# Mutating a nanobody against a DUF2911 protein

The starting design is a nanobody set against a DUF2911 domain-containing protein from Flammeovirgaceae, gripping target loops with all three CDRs. Residues are numbered sequentially along each chain, not by an antibody scheme.

Target: MSKFRNHFTGILIISILIIQSSCQKASPSQSLSETINGVTVKIDYHSPSVKGRDVWGSLVPYNEVWRTGANEATTFEVDQLVLVNGKKLPAGKYALFTIPGENNWEVIFNQNWDQWGKYDYDKAKDQLRIKVSSQTGQTFTEQMTFEITKDGTITFKWEALSLQFEVKPAH

Starting design: QVQLVESGGGLVQAGGSLRLSCAASGFTLEGLIVAWYRQAPGKEREWVAAINDRRRETKYADSVKGRFTISRDNAKNTVYLQMNSLKPEDTAVYYCYVNGLPEYWGQGTQVTVSA

Computed backbone of the complex, before any changes:
């Protein structure tokens, strides 16, 4: 979108992808926040794209701990005690690691929130692990995405896979 | 062609200094976390230091804190490891590593610290 004609021109600017994606960085950072019945949940992550690659079982191996995104690990923060799929998670900021499987994943909330990869992952600091089933959906999601609904559903989507878990106030 | 190439290794006396470089070609380091690992003979590869790009934050293994400094120069597509006050136990092959998707490893540069 540029700019045009007739006024004879301009000094210009654009991006064909414009908005100035200003040399869009690989795996841009993303941040979400939602309030679920008085509890604030925040998720920060870096969002890789598929780019025509095979993801599950290849780019992201099965059965190995994964920082759930690119660059710095995904973080998950709650300001009160919550139930995650019915299990307690104290207030705090966590690194959200996962262990991908073909149909079943583990989602891990680790107390050392500022982890950048498996080299600084410390399993002894896992606060909570939950098991979730993954689904292969009709929707292809090019850029890895988290979503949070006001009723407490957290959805993860990338490529053709999605999974969900629920967050509720503990009381 | 994607490559990470380490340089700057060599033989140095205890208490000396070396500066390692890791140059990337075929892709940009901008926006990526870069780390150094090392592997001594007969031991597992161990993490040494890492630097991100968002705020140039750094992390160090306890064994090197205060002696090693990691830095980056995105214009040169290069990451550095300044190693001061070297000890014989720092003797290892040093590897550059990019924690991306996919992962990239360099081929390593030898550092030998003599007593």

The structures, and every verdict on whether a mutation helps, harms or preserves binding, come from computation rather than experiment.

In CDR1, E30 forms a salt bridge with target K25, the G31 backbone hydrogen-bonds to target N71, and I33 rests against target N71, E72 and W116. In CDR2, A50, N52, E57 and K59 gather around target W116, while framework residues Y37 and W47 meet target Y119. In CDR3, N99 hydrogen-bonds to target R67, and L101 and P102 lie against target L59. Each new design is made from, and compared with, the best design so far.

## N to I at position 52, K to R at position 59

What happens when isoleucine and arginine enter CDR2 together?

Result: Binding is predicted to weaken. N52 hydrogen-bonds to target E72, which isoleucine's side chain cannot do, and K59 reaches target D120 and the D114 backbone. The variant cannot be placed reliably, and neither mutation can be singled out.

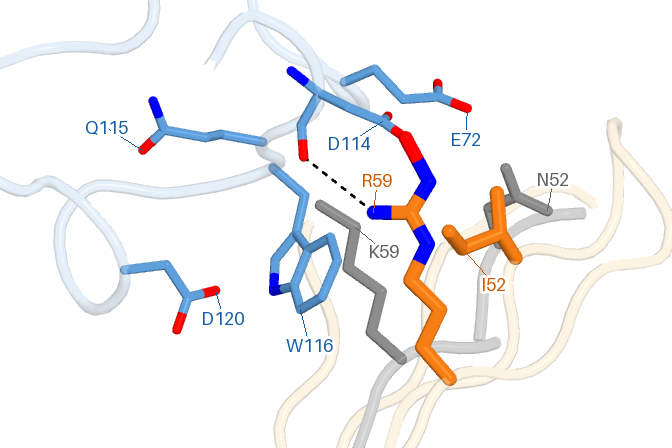
N52I and K59R near target E72, D114, W116 and D120, with old side chains gray, new ones orange and target residues blue. These views use one predicted model apiece and draw its polar contacts as dashes; the text counts only contacts that most of the models share.

## E to V at position 57, K to Y at position 59

How do two uncharged side chains fare beside target W116?

Result: The pair is predicted to weaken binding greatly. Valine removes the negative charge that E57 holds near target E72, but tyrosine cannot make K59's salt bridge to target D120. With no dependable model of the complex, their separate effects are unknown.

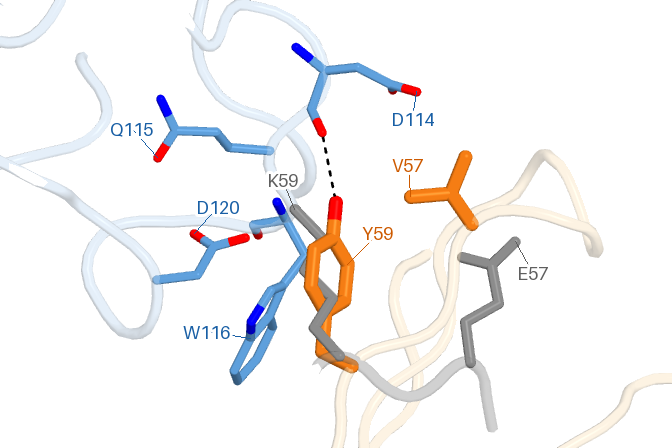
E57V and K59Y with target D114, Q115, W116 and D120.

## G to Y at position 31

What does an aromatic ring do in place of this glycine?

Result: Predicted binding weakens. G31 bonds to target N71 through its backbone, and a bulky ring may disturb that close approach, although the variant's position is too uncertain to tell.

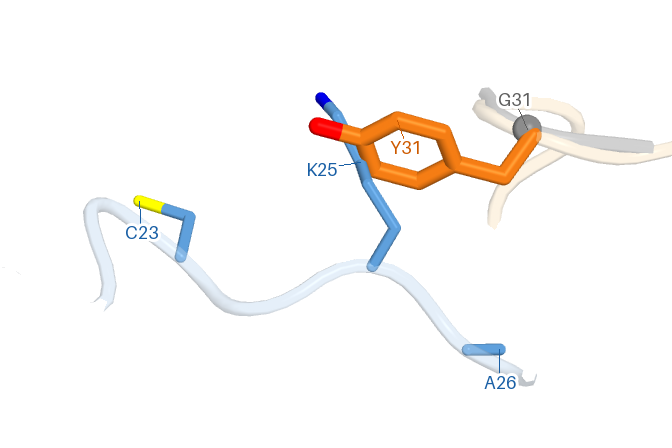
G31Y laid onto the earlier design's pose, with target C23, K25 and A26.

## N to R at position 52

How does a positive charge fare near target E72?

Result: Arginine is predicted to weaken binding. N52 bonds to target E72 while touching target W116. Arginine offers a complementary charge but may be too long for the space; no trustworthy pose is available to check this.

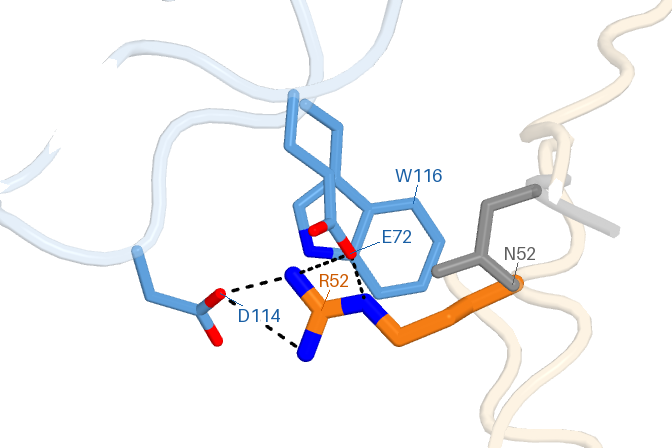
N52R with target E72, D114 and W116.

## E to D at position 30

What follows from shortening this acid by one carbon?

Result: Predicted binding is about the same, and the starting design stays. D30 loses the salt bridge to target K25 and finds no lasting replacement, which suggests that the bridge contributes little.

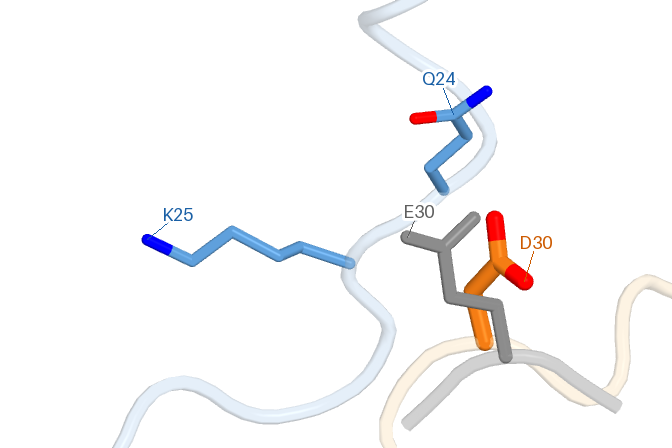
E30D with target Q24 and K25.

## A to I at position 50, K to Y at position 59

What does extra bulk do on this face of CDR2?

Result: A large weakening of binding is predicted. The small A50 fits against target W116 and Y119, where isoleucine might crowd, and tyrosine again removes K59's charge. The variant has no reliable placement, so either or both could be responsible.

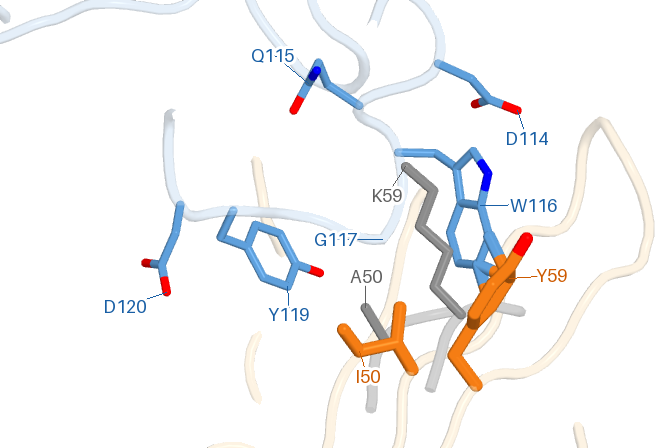
A50I and K59Y with target D114, W116, G117, Y119 and D120.

## L to S at position 101

How does a small polar residue do in this part of CDR3?

Result: Serine is predicted to weaken binding sharply. L101 nestles among target P48, L59 and A70, with its backbone bonded to target R53. The variant's pose is uncertain, but serine probably leaves this hydrophobic patch unfilled.

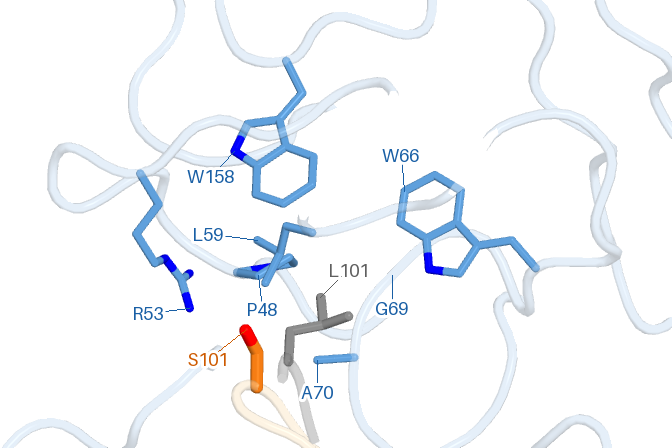
L101S laid onto the earlier design's pose, with target P48, R53, L59, A70 and W158.

## G to D at position 100

What happens when the neighbouring glycine gains an acidic side chain?

Result: The mutation is predicted to strengthen binding, giving a new best design so far. G100 only grazes target R67, whereas D100 lies against target A26 and S27 and hydrogen-bonds to both the backbone and side chain of S27.

The nanobody also shifts. Its T28 meets target Q24 and K25, and its L32 meets target A26, while the links from W47 to target Y119, N52 to target E72 and K59 to target D120 disappear. The benefit plausibly comes from anchoring the target segment from Q24 to S27.

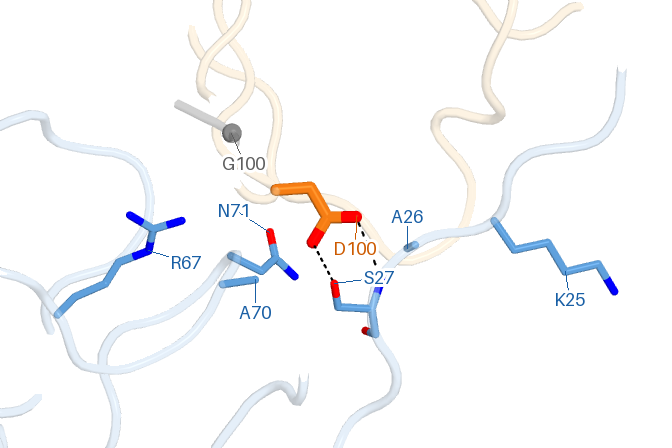
G100D with target A26, S27, R67 and N71.

## T to W at position 28

With D100 in place, what does a large ring do in CDR1?

Result: Tryptophan is predicted to strengthen binding and is carried forward. Like T28, W28 touches target K25 and bonds backbone to backbone with target Q24. It also reaches target C23, so the gain likely reflects the extra surface covered.

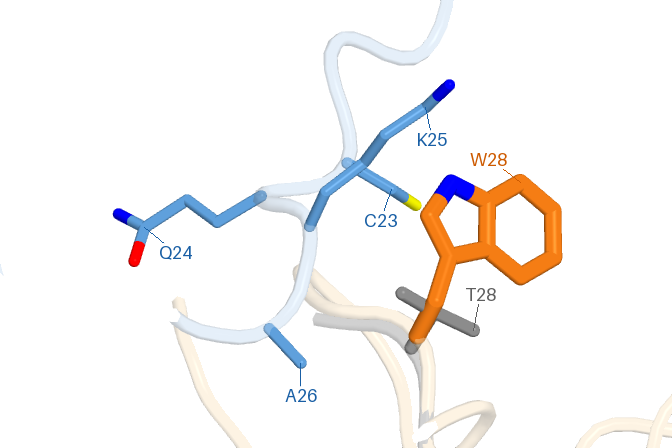
T28W with target C23, Q24, K25 and A26.

## I to N at position 33, N to Q at position 52

How do two amides fare around target E72?

Result: The pair is predicted to leave binding essentially unchanged and is not kept. N33 and Q52 both gain hydrogen bonds to target E72 and still touch target W116. However, I33's close nonpolar contact with target E72 goes, and binder E57 now sits near the like charge of target D114. Gains and losses may cancel.

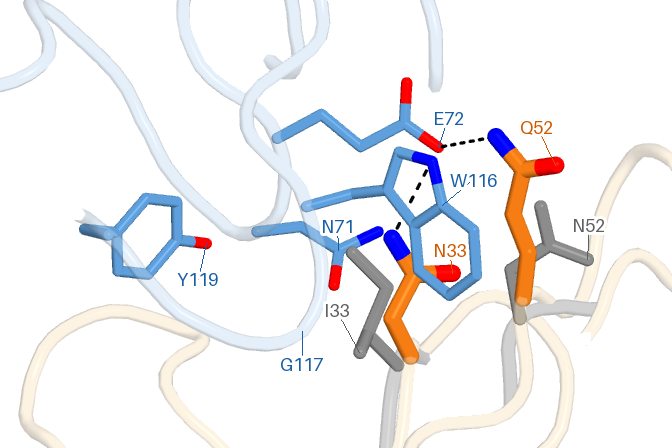
I33N and N52Q with target N71, E72, W116, G117 and Y119.

## K to R at position 59

What does arginine do here on its own?

Result: Binding is predicted to weaken greatly. K59 now bonds to the backbone of target D114 and W116, and R59 trades those bonds for a salt bridge with D114. Binder D100 loses its hold on target A26 and the S27 backbone, and W47 leaves target K118, despite new bonds from CDR3 elsewhere. Keeping the charge seems insufficient; lysine's shape may matter too.

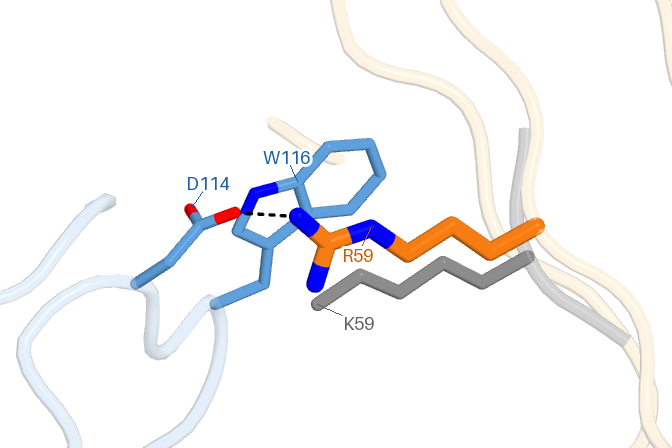
K59R with target D114 and W116.

## E to A at position 57

What comes of trimming this glutamate to a methyl group?

Result: A steep fall in binding strength is predicted. Both residues touch target W116, so the local contacts explain little. Elsewhere, binder N52 and R55 engage target E72 and Y37 meets target Y119, but D100 and W47 lose the same contacts as in the previous design. E57 may help set how the nanobody sits.

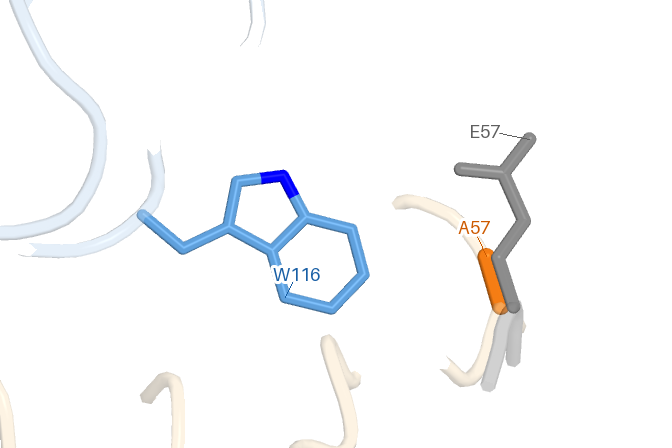
E57A with target W116.

## G to V at position 26

How does a branched side chain fare at the start of CDR1?

Result: Valine is predicted to weaken binding. The backbone hydrogen bond to target Q24 survives, so the contacts do not account for the loss. The loop may need glycine's flexibility.

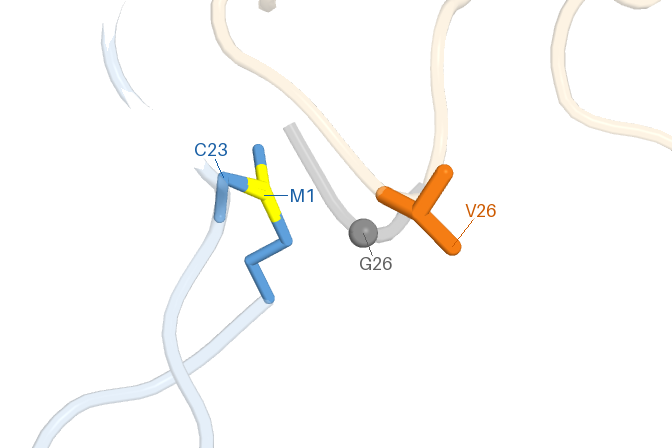
G26V with target M1 and C23.

## G to S at position 31

What about a much smaller side chain than tyrosine here?

Result: Serine, too, is predicted to weaken binding. It keeps the backbone bond to target N71, leaving no lost contact to blame. Taken with tyrosine, this suggests a tight space or a backbone shape that favors glycine.

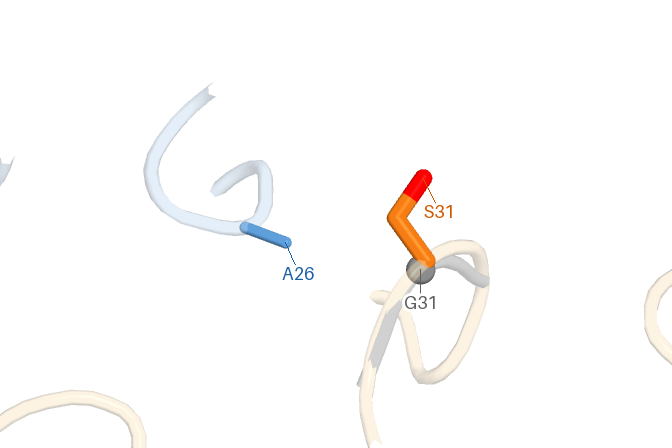
G31S with target A26.

## I to W at position 33, R to G at position 56

What happens when one side chain grows and another is removed?

Result: Together they are predicted to strengthen binding, and both join the best design so far. W33 keeps I33's contacts with target N71, E72 and W116, extends to target G117 and Y119, and adds hydrogen bonding to N71. Binder R54 also settles against target E72. Neither R56 nor G56 holds a lasting target contact, which points toward tryptophan, but no design separates the two mutations.

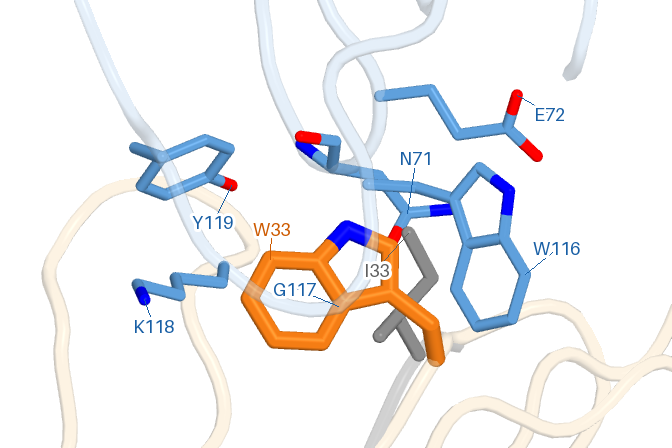
I33W with target N71, E72, W116, G117, K118 and Y119.

## Y to A at position 97

What is the effect of removing a ring that only brushes target Y119?

Result: The mutation is predicted to weaken binding severely. A97 has no stable target contact, W33 loses target Y119, and W47 and A50 lose target G117, although A50 gains target W116 and K59 pairs with target D114. Y97 probably supports the shape of the binding surface.

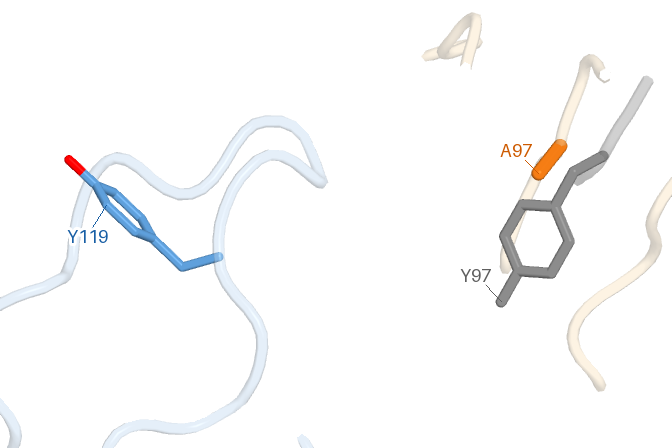
Y97A with target Y119.

## E to F at position 30, L to S at position 32

What does moving hydrophobic bulk along CDR1 do?

Result: Predicted binding becomes far weaker. F30, like E30, only skims target A26, while S32 gives up L32's snug fit against target A26 and N71. Binder G31 and W33 lose bonds to target N71, although N99 gains contact there. The missing leucine is a plausible cause, but neither mutation is tested alone.

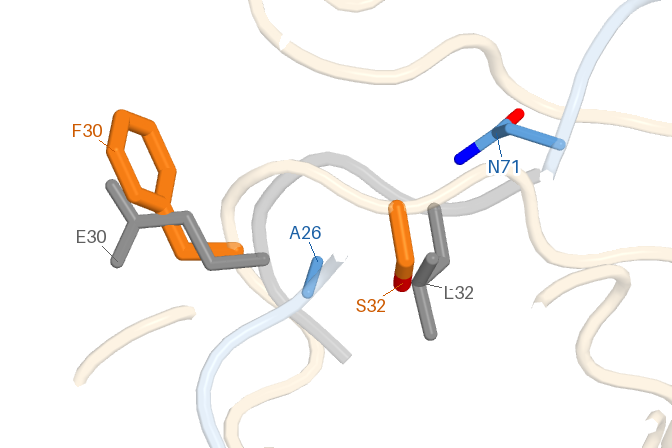
E30F and L32S with target A26 and N71.

## What this target wants from a binder

The best design overall carries T to W at position 28, I to W at position 33, R to G at position 56 and G to D at position 100. It is predicted to bind far more strongly than the start, and its interface is modelled with confidence.

Final design: QVQLVESGGGLVQAGGSLRLSCAASGFWLEGLWVAWYRQAPGKEREWVAAINDRRGETKYADSVKGRFTISRDNAKNTVYLQMNSLKPEDTAVYYCYVNDLPEYWGQGTQVTVSA

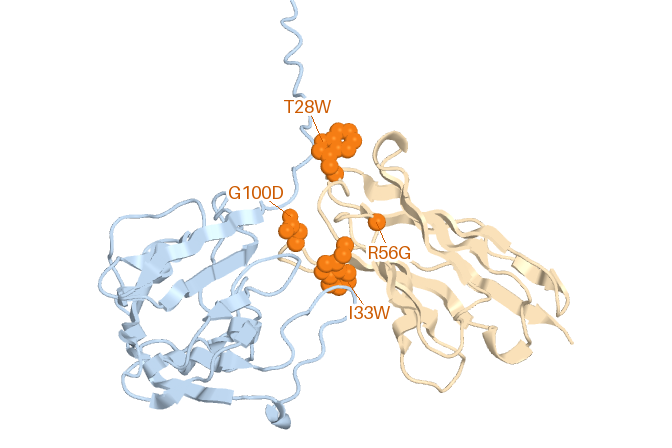
The whole final complex, with the target pale blue, the binder pale orange and the side chains that differ from the start as orange spheres.

The predictions favor a binder that holds the target segment from C23 to S27, using a broad ring at position 28 and an aspartate at position 100 to accept hydrogen bonds from target S27. In the centre they favor L32 against target A26 and N71, and a large aromatic at position 33, tested alongside G56, spanning target N71 to Y119.

In CDR3, N99 bonds to target R67 and N71, and position 101 needs a hydrophobic side chain to fill the patch formed by target P48, L59, A70 and W158. Around target W116, the predictions favor an amide at position 52 that can bond to target E72, glutamate at 57 and lysine at 59.

They argue against adding side chains at glycines 26 and 31, putting arginine at 52 or 59, and shrinking E57, Y97 or L101. A new salt bridge or hydrogen bond is a poor guide by itself, since several designs gain one while losing contacts elsewhere and are predicted to bind more weakly.